Designing a minibinder against a Planctomycetota 5-formyltetrahydrofolate cyclo-ligase

Target sequence: MEKAQAREEIARRLAELSAEQRRAASERIRRLVADLPEFQRARTVLLFLSIADEVDTLPIIADALAAGKTVAVPKVDRRRRAMDAVVLRDLSSDLAPGVFGILEPHGSEVIEPAAIDFVLVPARGFDRAGNRLGRGGGYYDRYMASPGFHAIRCGVAFAAQVLDAIPHGLHDLPVHLLVTEEGATRFAS

Starting binder: GKKLEDMTKKELMKAWKELNADMNEKFPEFFAENPEIDPDSDAVIDTPLSHKYMDQAYEFKRLYDGK

Modelled complex:
């Protein structure tokens, strides 16, 4: 199965989910992430800001803030064509609408990759070995190749986004953990 | 110049940042092959340039992390 075919299959499966199924699954995933020992002990976390077709990550961000963790969110630095981990302290005041109304951080305080203990990794899908099918661009793979980066890599996805196997390249770094509404899976690293 | 393996952590980080600045200047279309790419999304672009970049990235990381 080629990457384009995998993306199409995942898109087809996602289209079958109702808004209520997505909301219920996202809440279940939130609770499972909150219960991960890896998340609980992490002091500094990098958590992406989800778009409409993804697991809703805002409640996970809220949980991390309420627990007193240092929370960073990704922001593209267009000059460097790279992703930065930018500190987020308050969901209501530190986010602004970006392109097409997608929220992004407006602050400039950057956390070095080496300081991050736990990262949520976005993807279009995952397989049963922890491989990721991203959207292209490789921002997370390049970020996670940074000197000193050592964070636990956790994927979140609806069960519909999990395939038996997906094509992956030499440099496609798998996740350590995958959480769906069906449960949490730990992969041999 | 000085071999990467002989650099300190500080020298390696400086060299890594210089490599990224040079790549951004010389290859402005480095990430342009997938114009619909969500910046919060992730995949390695399957081109010779991106594979060369990732090989270099992991060499820097290996040396830095081993200091």
């Amino acid at each position: 199965m080629e990457k384009a075919q995998a993306r199409e299959e995942i898109a087809r499966r996602l289209a079958e989910l109702s808004a209520e199924q997505r909301r219920a699954a996202s809440e279940r995933i939130r609770r499972l992430v909150a219960d991960l020992p890896e998340f609980q002990r992490a002091r500094t976390v990098l958590l992406f800001l989800s778009i409409a077709d993804e697991v809703d990550t805002l409640p996970i961000i809220a949980d991390a803030l309420a627990a007193g963790k240092t929370v960073a969110v990704p922001k593209v630095d267009r000059r460097r064509r790279a992703m930065d981990a930018v500190v987020l302290r308050d969901l209501s005041s530190d986010l602004a609408p970006g392109v097409f109304g997608i929220l992004e951080p407006h602050g400039s305080e950057v956390i070095e990759p080496a300081a991050i203990d736990f990262v949520l990794v976005p993807a279009r899908g995952f397989d049963r070995a922890g491989n990721r099918l991203g959207r292209g661009g490789g921002y997370y793979d390049r970020y996670m190749a940074s000197p000193g980066f050592h964070a636990i890599r956790c994927g979140v996805a609806f069960a519909a986004q999990v395939l038996d196997a997906i094509p992956h390249g030499l440099h496609d770094l798998p996740v350590h953990l995958l959480v769906t509404e069906e449960g949490a899976t730990r992969f041999a690293s | 110049g000085k071999k990467l393996e002989d650099m300190t952590k500080k020298e390696l980080m400086k060299a890594w940042k210089e490599l990224n600045a040079d790549m951004n200047e010389k290859f402005p279309e480095f990430f342009a092959e997938n114009p619909e790419i969500d910046p919060d999304s992730d995949a390695v672009i399957d081109t010779p340039l991106s594979h060369k970049y990732m090989d270099q990235a992991y060499e820097f990381k290996r040396l830095y992390d081993g200091k």

All structures and binding effects described here are computed, and none has been measured.

1. The first variant is V44→Y/Y64→R. Binder V44, in helix 2, only grazes target K3, while Y64 in helix 3 rests on target P147 and G148. Predicted binding is reduced, and the starting design remains the template. No reliable pose emerges. Losing an aromatic ring against proline could be costly, but so could the added bulk at 44.

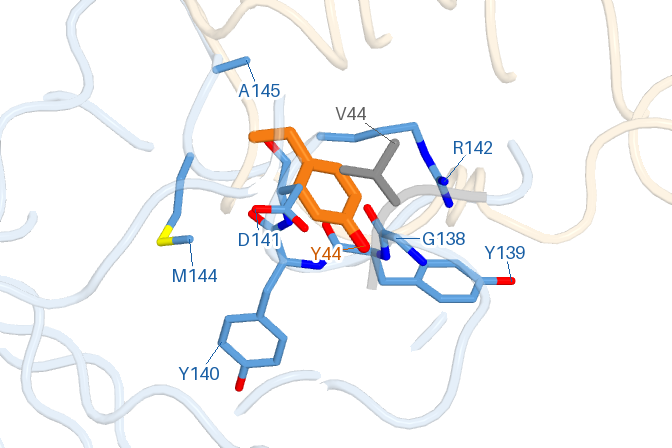
V44→Y, overlaid on the earlier pose near target G138 to R142, with the old side chain gray, the new one orange and target residues blue. Dashes in these pictures mark polar contacts in a single prediction; the discussion ignores those that don't recur across predictions.

2. N24→E replaces a helix 1 asparagine that lies against target R80 and R81, hydrogen bonding to R81 and the backbone of R79. Predicted binding is essentially unchanged, so the template stays. The binder shifts, E24 touches only R80, and binder F31 trades target R142 for R80. A negative charge among arginines may offset the lost hydrogen bonds, although no salt bridge forms.

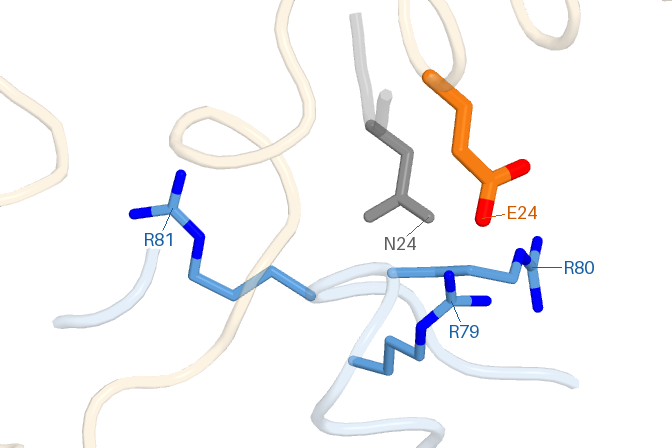
N24→E beside target R79, R80 and R81.

3. N24→Q/D40→W lengthens that same amide at the target's R79 to R81 stretch and replaces a binder loop aspartate with no stable target contact. The variant scores below the template and cannot be placed with confidence. Glutamine may miss the hydrogen bonds, or tryptophan may disturb the loop; the two are not tested separately.

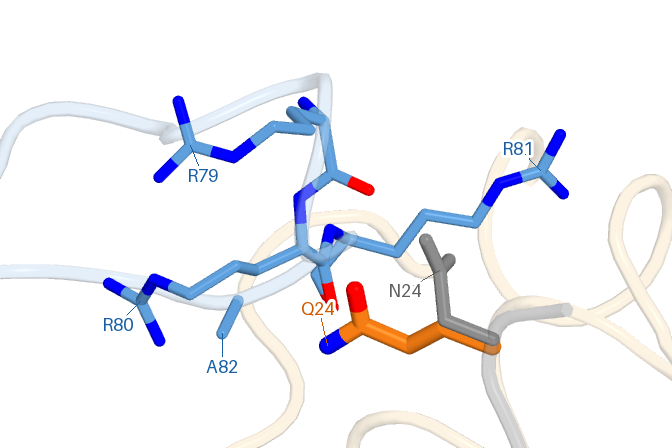
N24→Q, overlaid on the earlier pose near target R79 to A82.

4. In D40→G/Y58→H, the same loop aspartate changes along with a helix 3 tyrosine that sits on target A145. This pair is predicted to weaken binding and is dropped. Again the pose is uncertain. Glycine could loosen the loop, and the smaller, more polar histidine could cover the alanine less well.

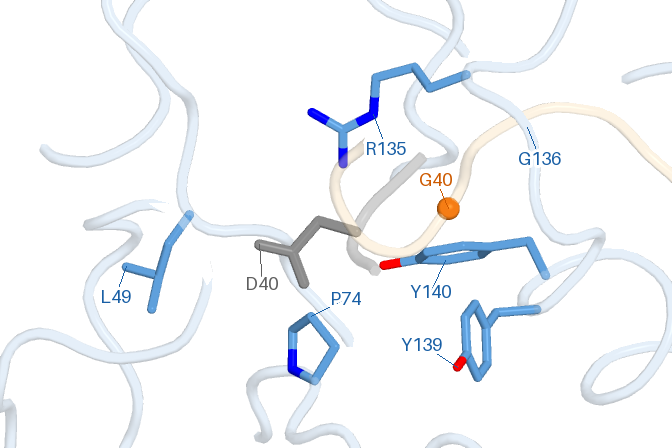
D40→G, with target L49, P74, R135, G136, Y139 and Y140.

5. W16→F shrinks a helix 1 aromatic that lies against target P147. Predicted binding is greatly improved, and this variant becomes the template. F16 touches both S146 and P147, and the binder settles into a new position. Its F27 now meets target R81, the backbone of its P39 hydrogen bonds to R81, and its D40 forms a salt bridge with target R78. The N24 bond to R79 and the F31 contact with R142 are lost. The smaller ring probably allows a closer fit that brings the binder loop into play.

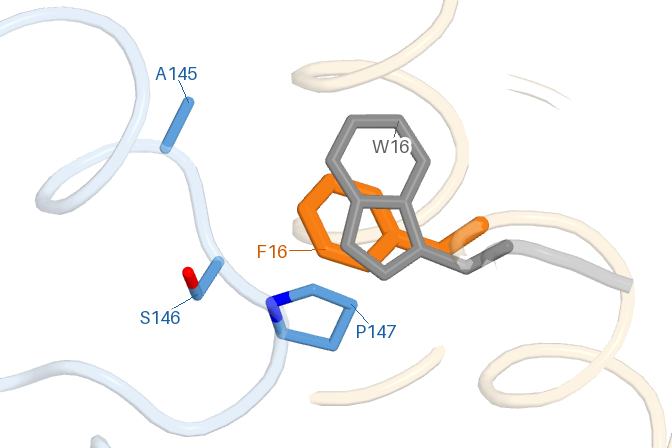
W16→F beside target A145, S146 and P147.

6. Next comes N24→E/K52→E. In the new template, binder N24 leans on target R80 and hydrogen bonds to its backbone, while K52 in helix 3 has no steady partner on the target. The variant scores far below the template. E24 makes a salt bridge with R80, but the pose moves and binder D40 turns toward target R7 and R124. The F27 and P39 contacts with R81 disappear, as does the D40 bridge to R78, which probably outweighs the new ion pairs.

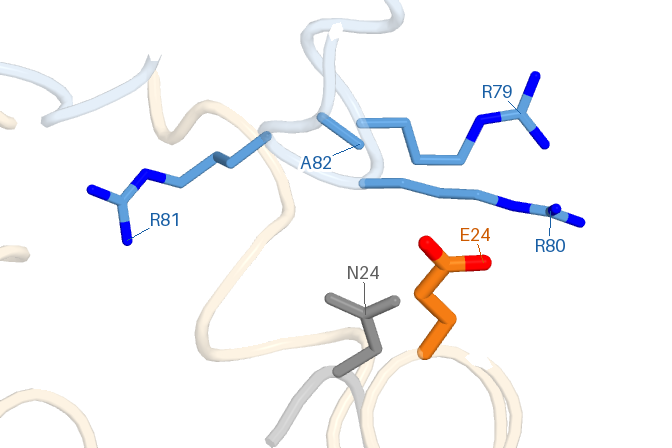
N24→E beside target R79 to A82.

7. N24→E is now made alone on the F16 template, again removing the amide that bonds to the target R80 backbone. It is predicted to weaken binding sharply and is not kept. E24 touches R80 without a salt bridge. Binder D40 again moves to target R7, and the same contacts with R78 and R81 go. A replacement that was neutral in the starting design thus seems to unsettle the arrangement gained with F16.

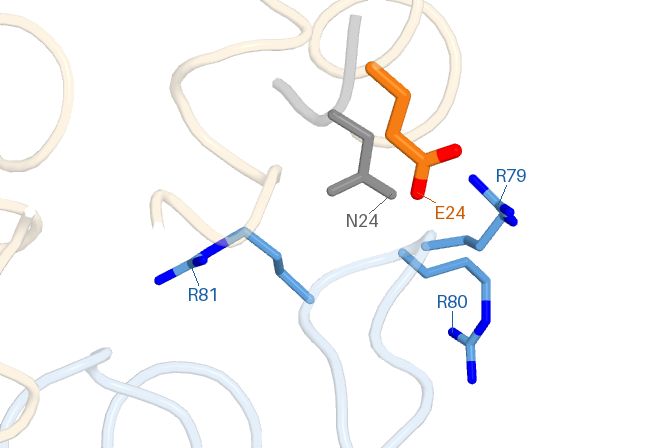
N24→E with target R79, R80 and R81.

8. V44→E/M54→W changes a binder valine that brushes target R81, G137 and R142, and a helix 3 methionine nestled against target D141, R142 and H171. Predicted binding is much reduced, leaving the template as it was. W54 keeps the methionine's neighbors, while E44 finds no lasting partner. The binder shifts, losing the hydrogen bonds from its P39 to R81 and its D40 to G137, and the salt bridge from its D42 to target R7. Either the bulky ring or the new charge could be displacing the loop.

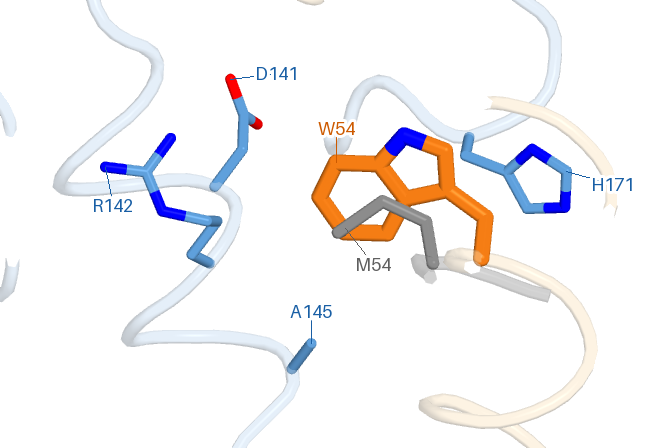
M54→W among target D141, R142, A145 and H171.

9. K52→E, on its own, reverses the charge of a binder residue with no steady target contact. It scores far below the template. E52 stays clear of the target too; binder H51 gains a hydrogen bond to target H171, and binder I45 leaves target D141. These small changes do not explain so large a drop.

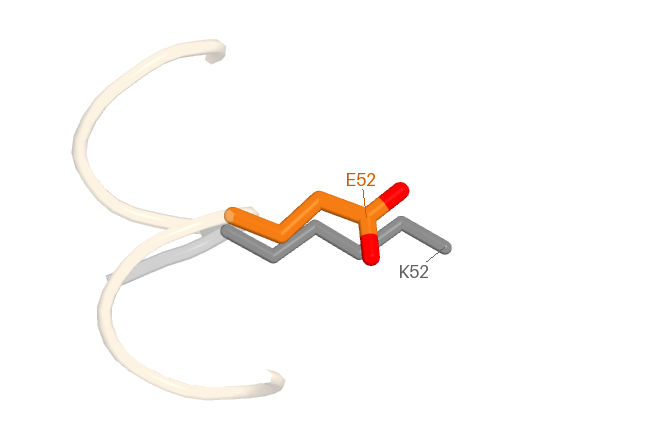
K52→E, with no target residue near enough to be drawn.

10. A57→L/Y58→I alters neighbors in helix 3, where the alanine just reaches target A145 and the tyrosine lies against it. The pair is predicted to weaken binding considerably and is set aside. L57 meets target R142 and I58 meets H171, so both leave A145. The pose shifts, and binder F27, P39 and D40 lose their hold on target R78 and R81. The reshaped helix face probably seats the binder differently, though neither replacement can be singled out.

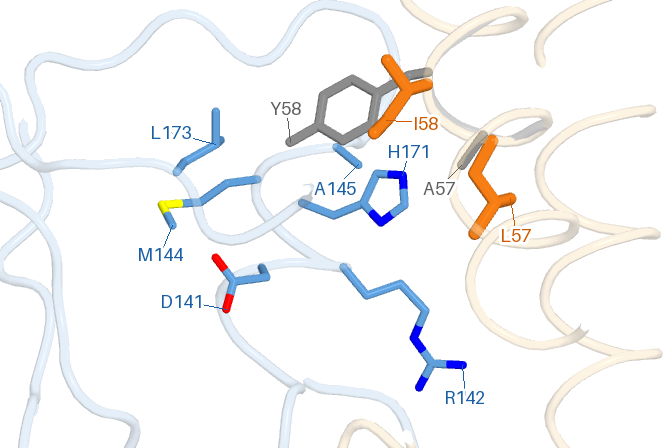
A57→L/Y58→I near target D141, R142, M144, A145, H171 and L173.

11. M54→D replaces only the binder methionine that fits against target D141, R142 and H171. Predicted binding is severely reduced, and the template stands. No dependable pose is found. Aspartate is short and charged, so it likely gives up the methionine's nonpolar contact while bringing a like charge toward D141.

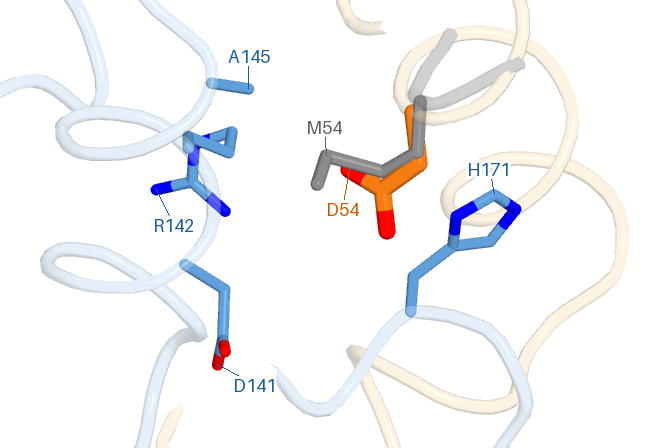
M54→D, overlaid on the earlier pose near target D141, R142, A145 and H171.

12. F16→K/A57→P changes the binder ring resting on target S146 and P147, and the alanine at the edge of target A145. This variant falls far below the template in score, and its placement is uncertain. Lysine offers no flat face to the target proline, and a proline within helix 3 may kink it. Either could be enough.

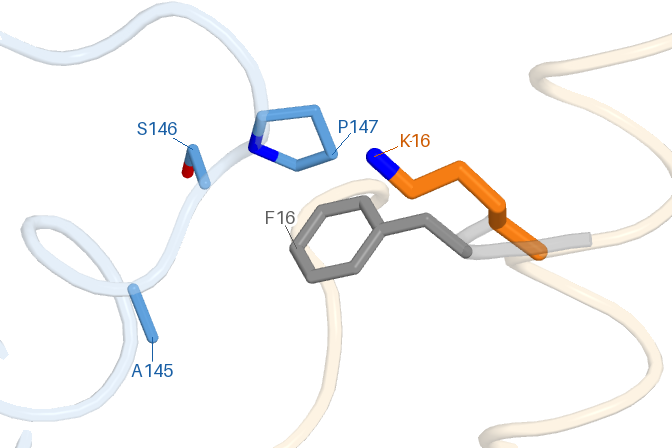
F16→K, overlaid on the earlier pose near target A145, S146 and P147.

13. A43→E/D46→E involves helix 2, where A43 has no regular target contact and D46 forms a salt bridge with target K3 while lying near the like-charged target D172. Predicted binding is strongly reduced, so neither is carried forward. E46 reproduces the aspartate's contacts, and E43 adds a salt bridge with target R7. However, the backbone of binder P39, D40 and S41 loses its hydrogen bonds to target R81 and G137. The new pairing may pull the loop out of register.

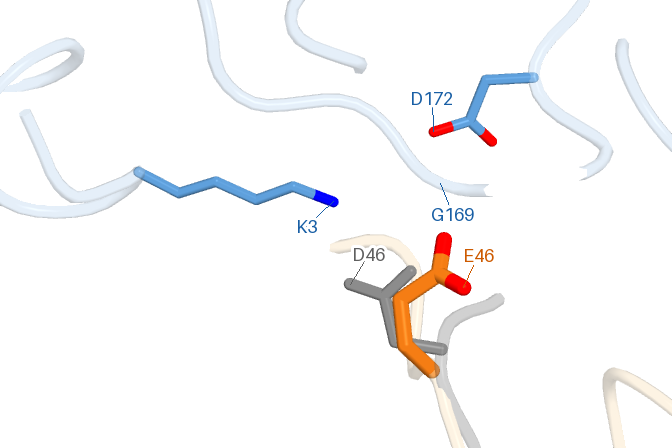
D46→E beside target K3, G169 and D172.

14. I45→L moves the branch point of a helix 2 side chain that touches target D141. The variant scores about level with the template, which is retained. L45 lies against target G138 instead. Binder D42 comes onto target K3, while binder D46 loses both its bridge to K3 and its unfavorable closeness to D172. These gains and losses plausibly cancel.

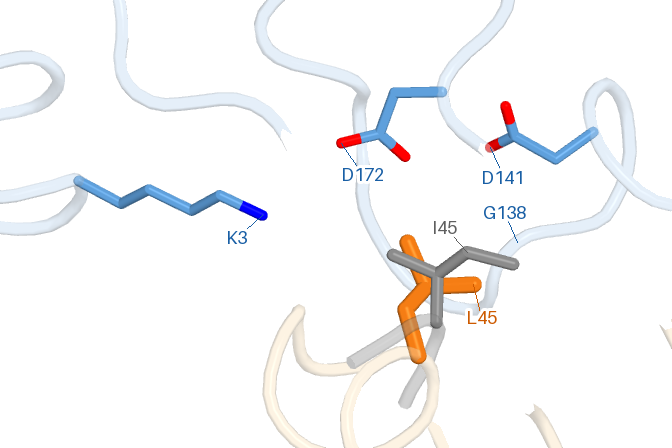
I45→L near target K3, G138, D141 and D172.

15. D40→N removes the charge from the binder loop residue that pairs with target R78 and bonds, backbone to backbone, with G137. Predicted binding hardly changes, and the template stays. N40 only skims target G136 and G137. The R78 salt bridge therefore looks dispensable while the surrounding contacts hold.

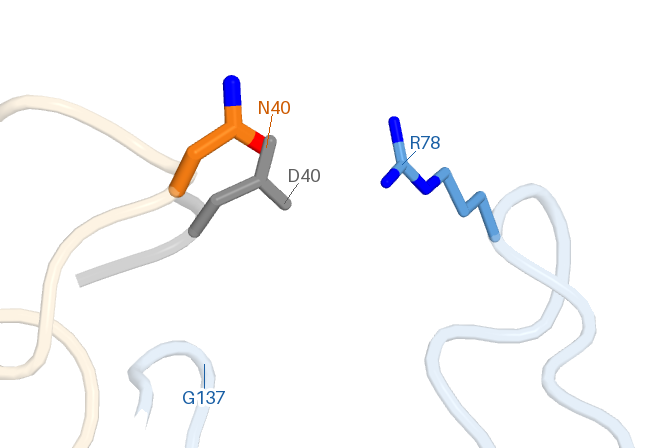
D40→N beside target R78 and G137.

16. N24→E/I45→L combines replacements of the binder asparagine at target R80 and the isoleucine at target D141. Predicted binding is improved, and the variant becomes the template. E24 forms a salt bridge with R80, while L45 meets G138 with the same changes at binder D42 and D46 as before. This time binder F27, P39 and D40 keep their contacts with target R78 and R81. On the same template E24 alone scored far lower and L45 alone was neutral, so the gain belongs to the pair. Perhaps leucine lets the loop stay seated while glutamate engages R80.

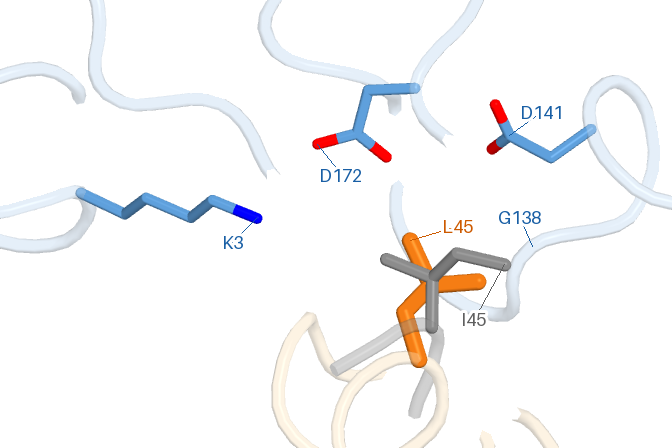
I45→L in the double variant, near target K3, G138, D141 and D172.

The best design carries W16→F/N24→E/I45→L. It scores far above the start, with a confidently predicted interface.

Final binder: GKKLEDMTKKELMKAFKELNADMEEKFPEFFAENPEIDPDSDAVLDTPLSHKYMDQAYEFKRLYDGK

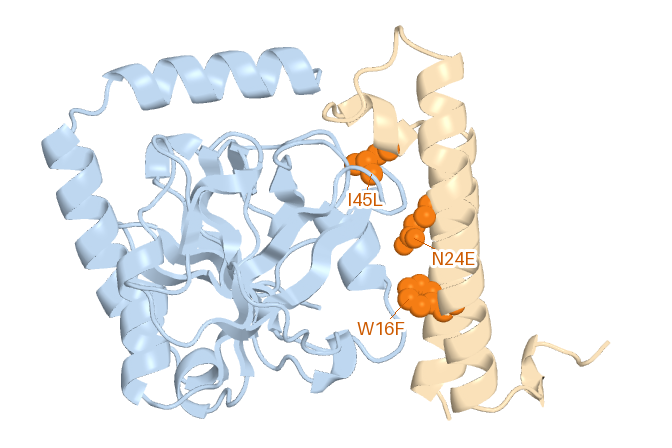
The final complex, with the target pale blue, the binder pale orange and the side chains that differ from the start as orange spheres.

The predictions favor a binder that covers the target's A145 to G148 stretch with nonpolar and aromatic side chains. Binder M13, F16 and Y64 gather on target P147, with phenylalanine clearly preferred to tryptophan at 16. Binder Y58 covers A145, and K61 and D65 hydrogen bond to the nearby target backbone. At target D141, R142 and H171, the favored residue is the flexible, uncharged M54, flanked by Y53 on R142 and D55 bonded to H171.

Across the interface, target R81 takes the rings of binder F27 and F31, while the backbone of binder residues 39 to 41 bonds to R81 and G137. Binder D40 and D42 pair with target arginines, although the charge at 40 appears optional. Glutamate at 24 is favored opposite R80 when leucine occupies 45.

The predictions argue against aspartate at 54, glutamate at 52, and changes that dislodge the binder loop. Although this surface is rich in arginine, added acidic residues mostly score poorly, and a new salt bridge accompanies better predicted binding only when the loop stays in place.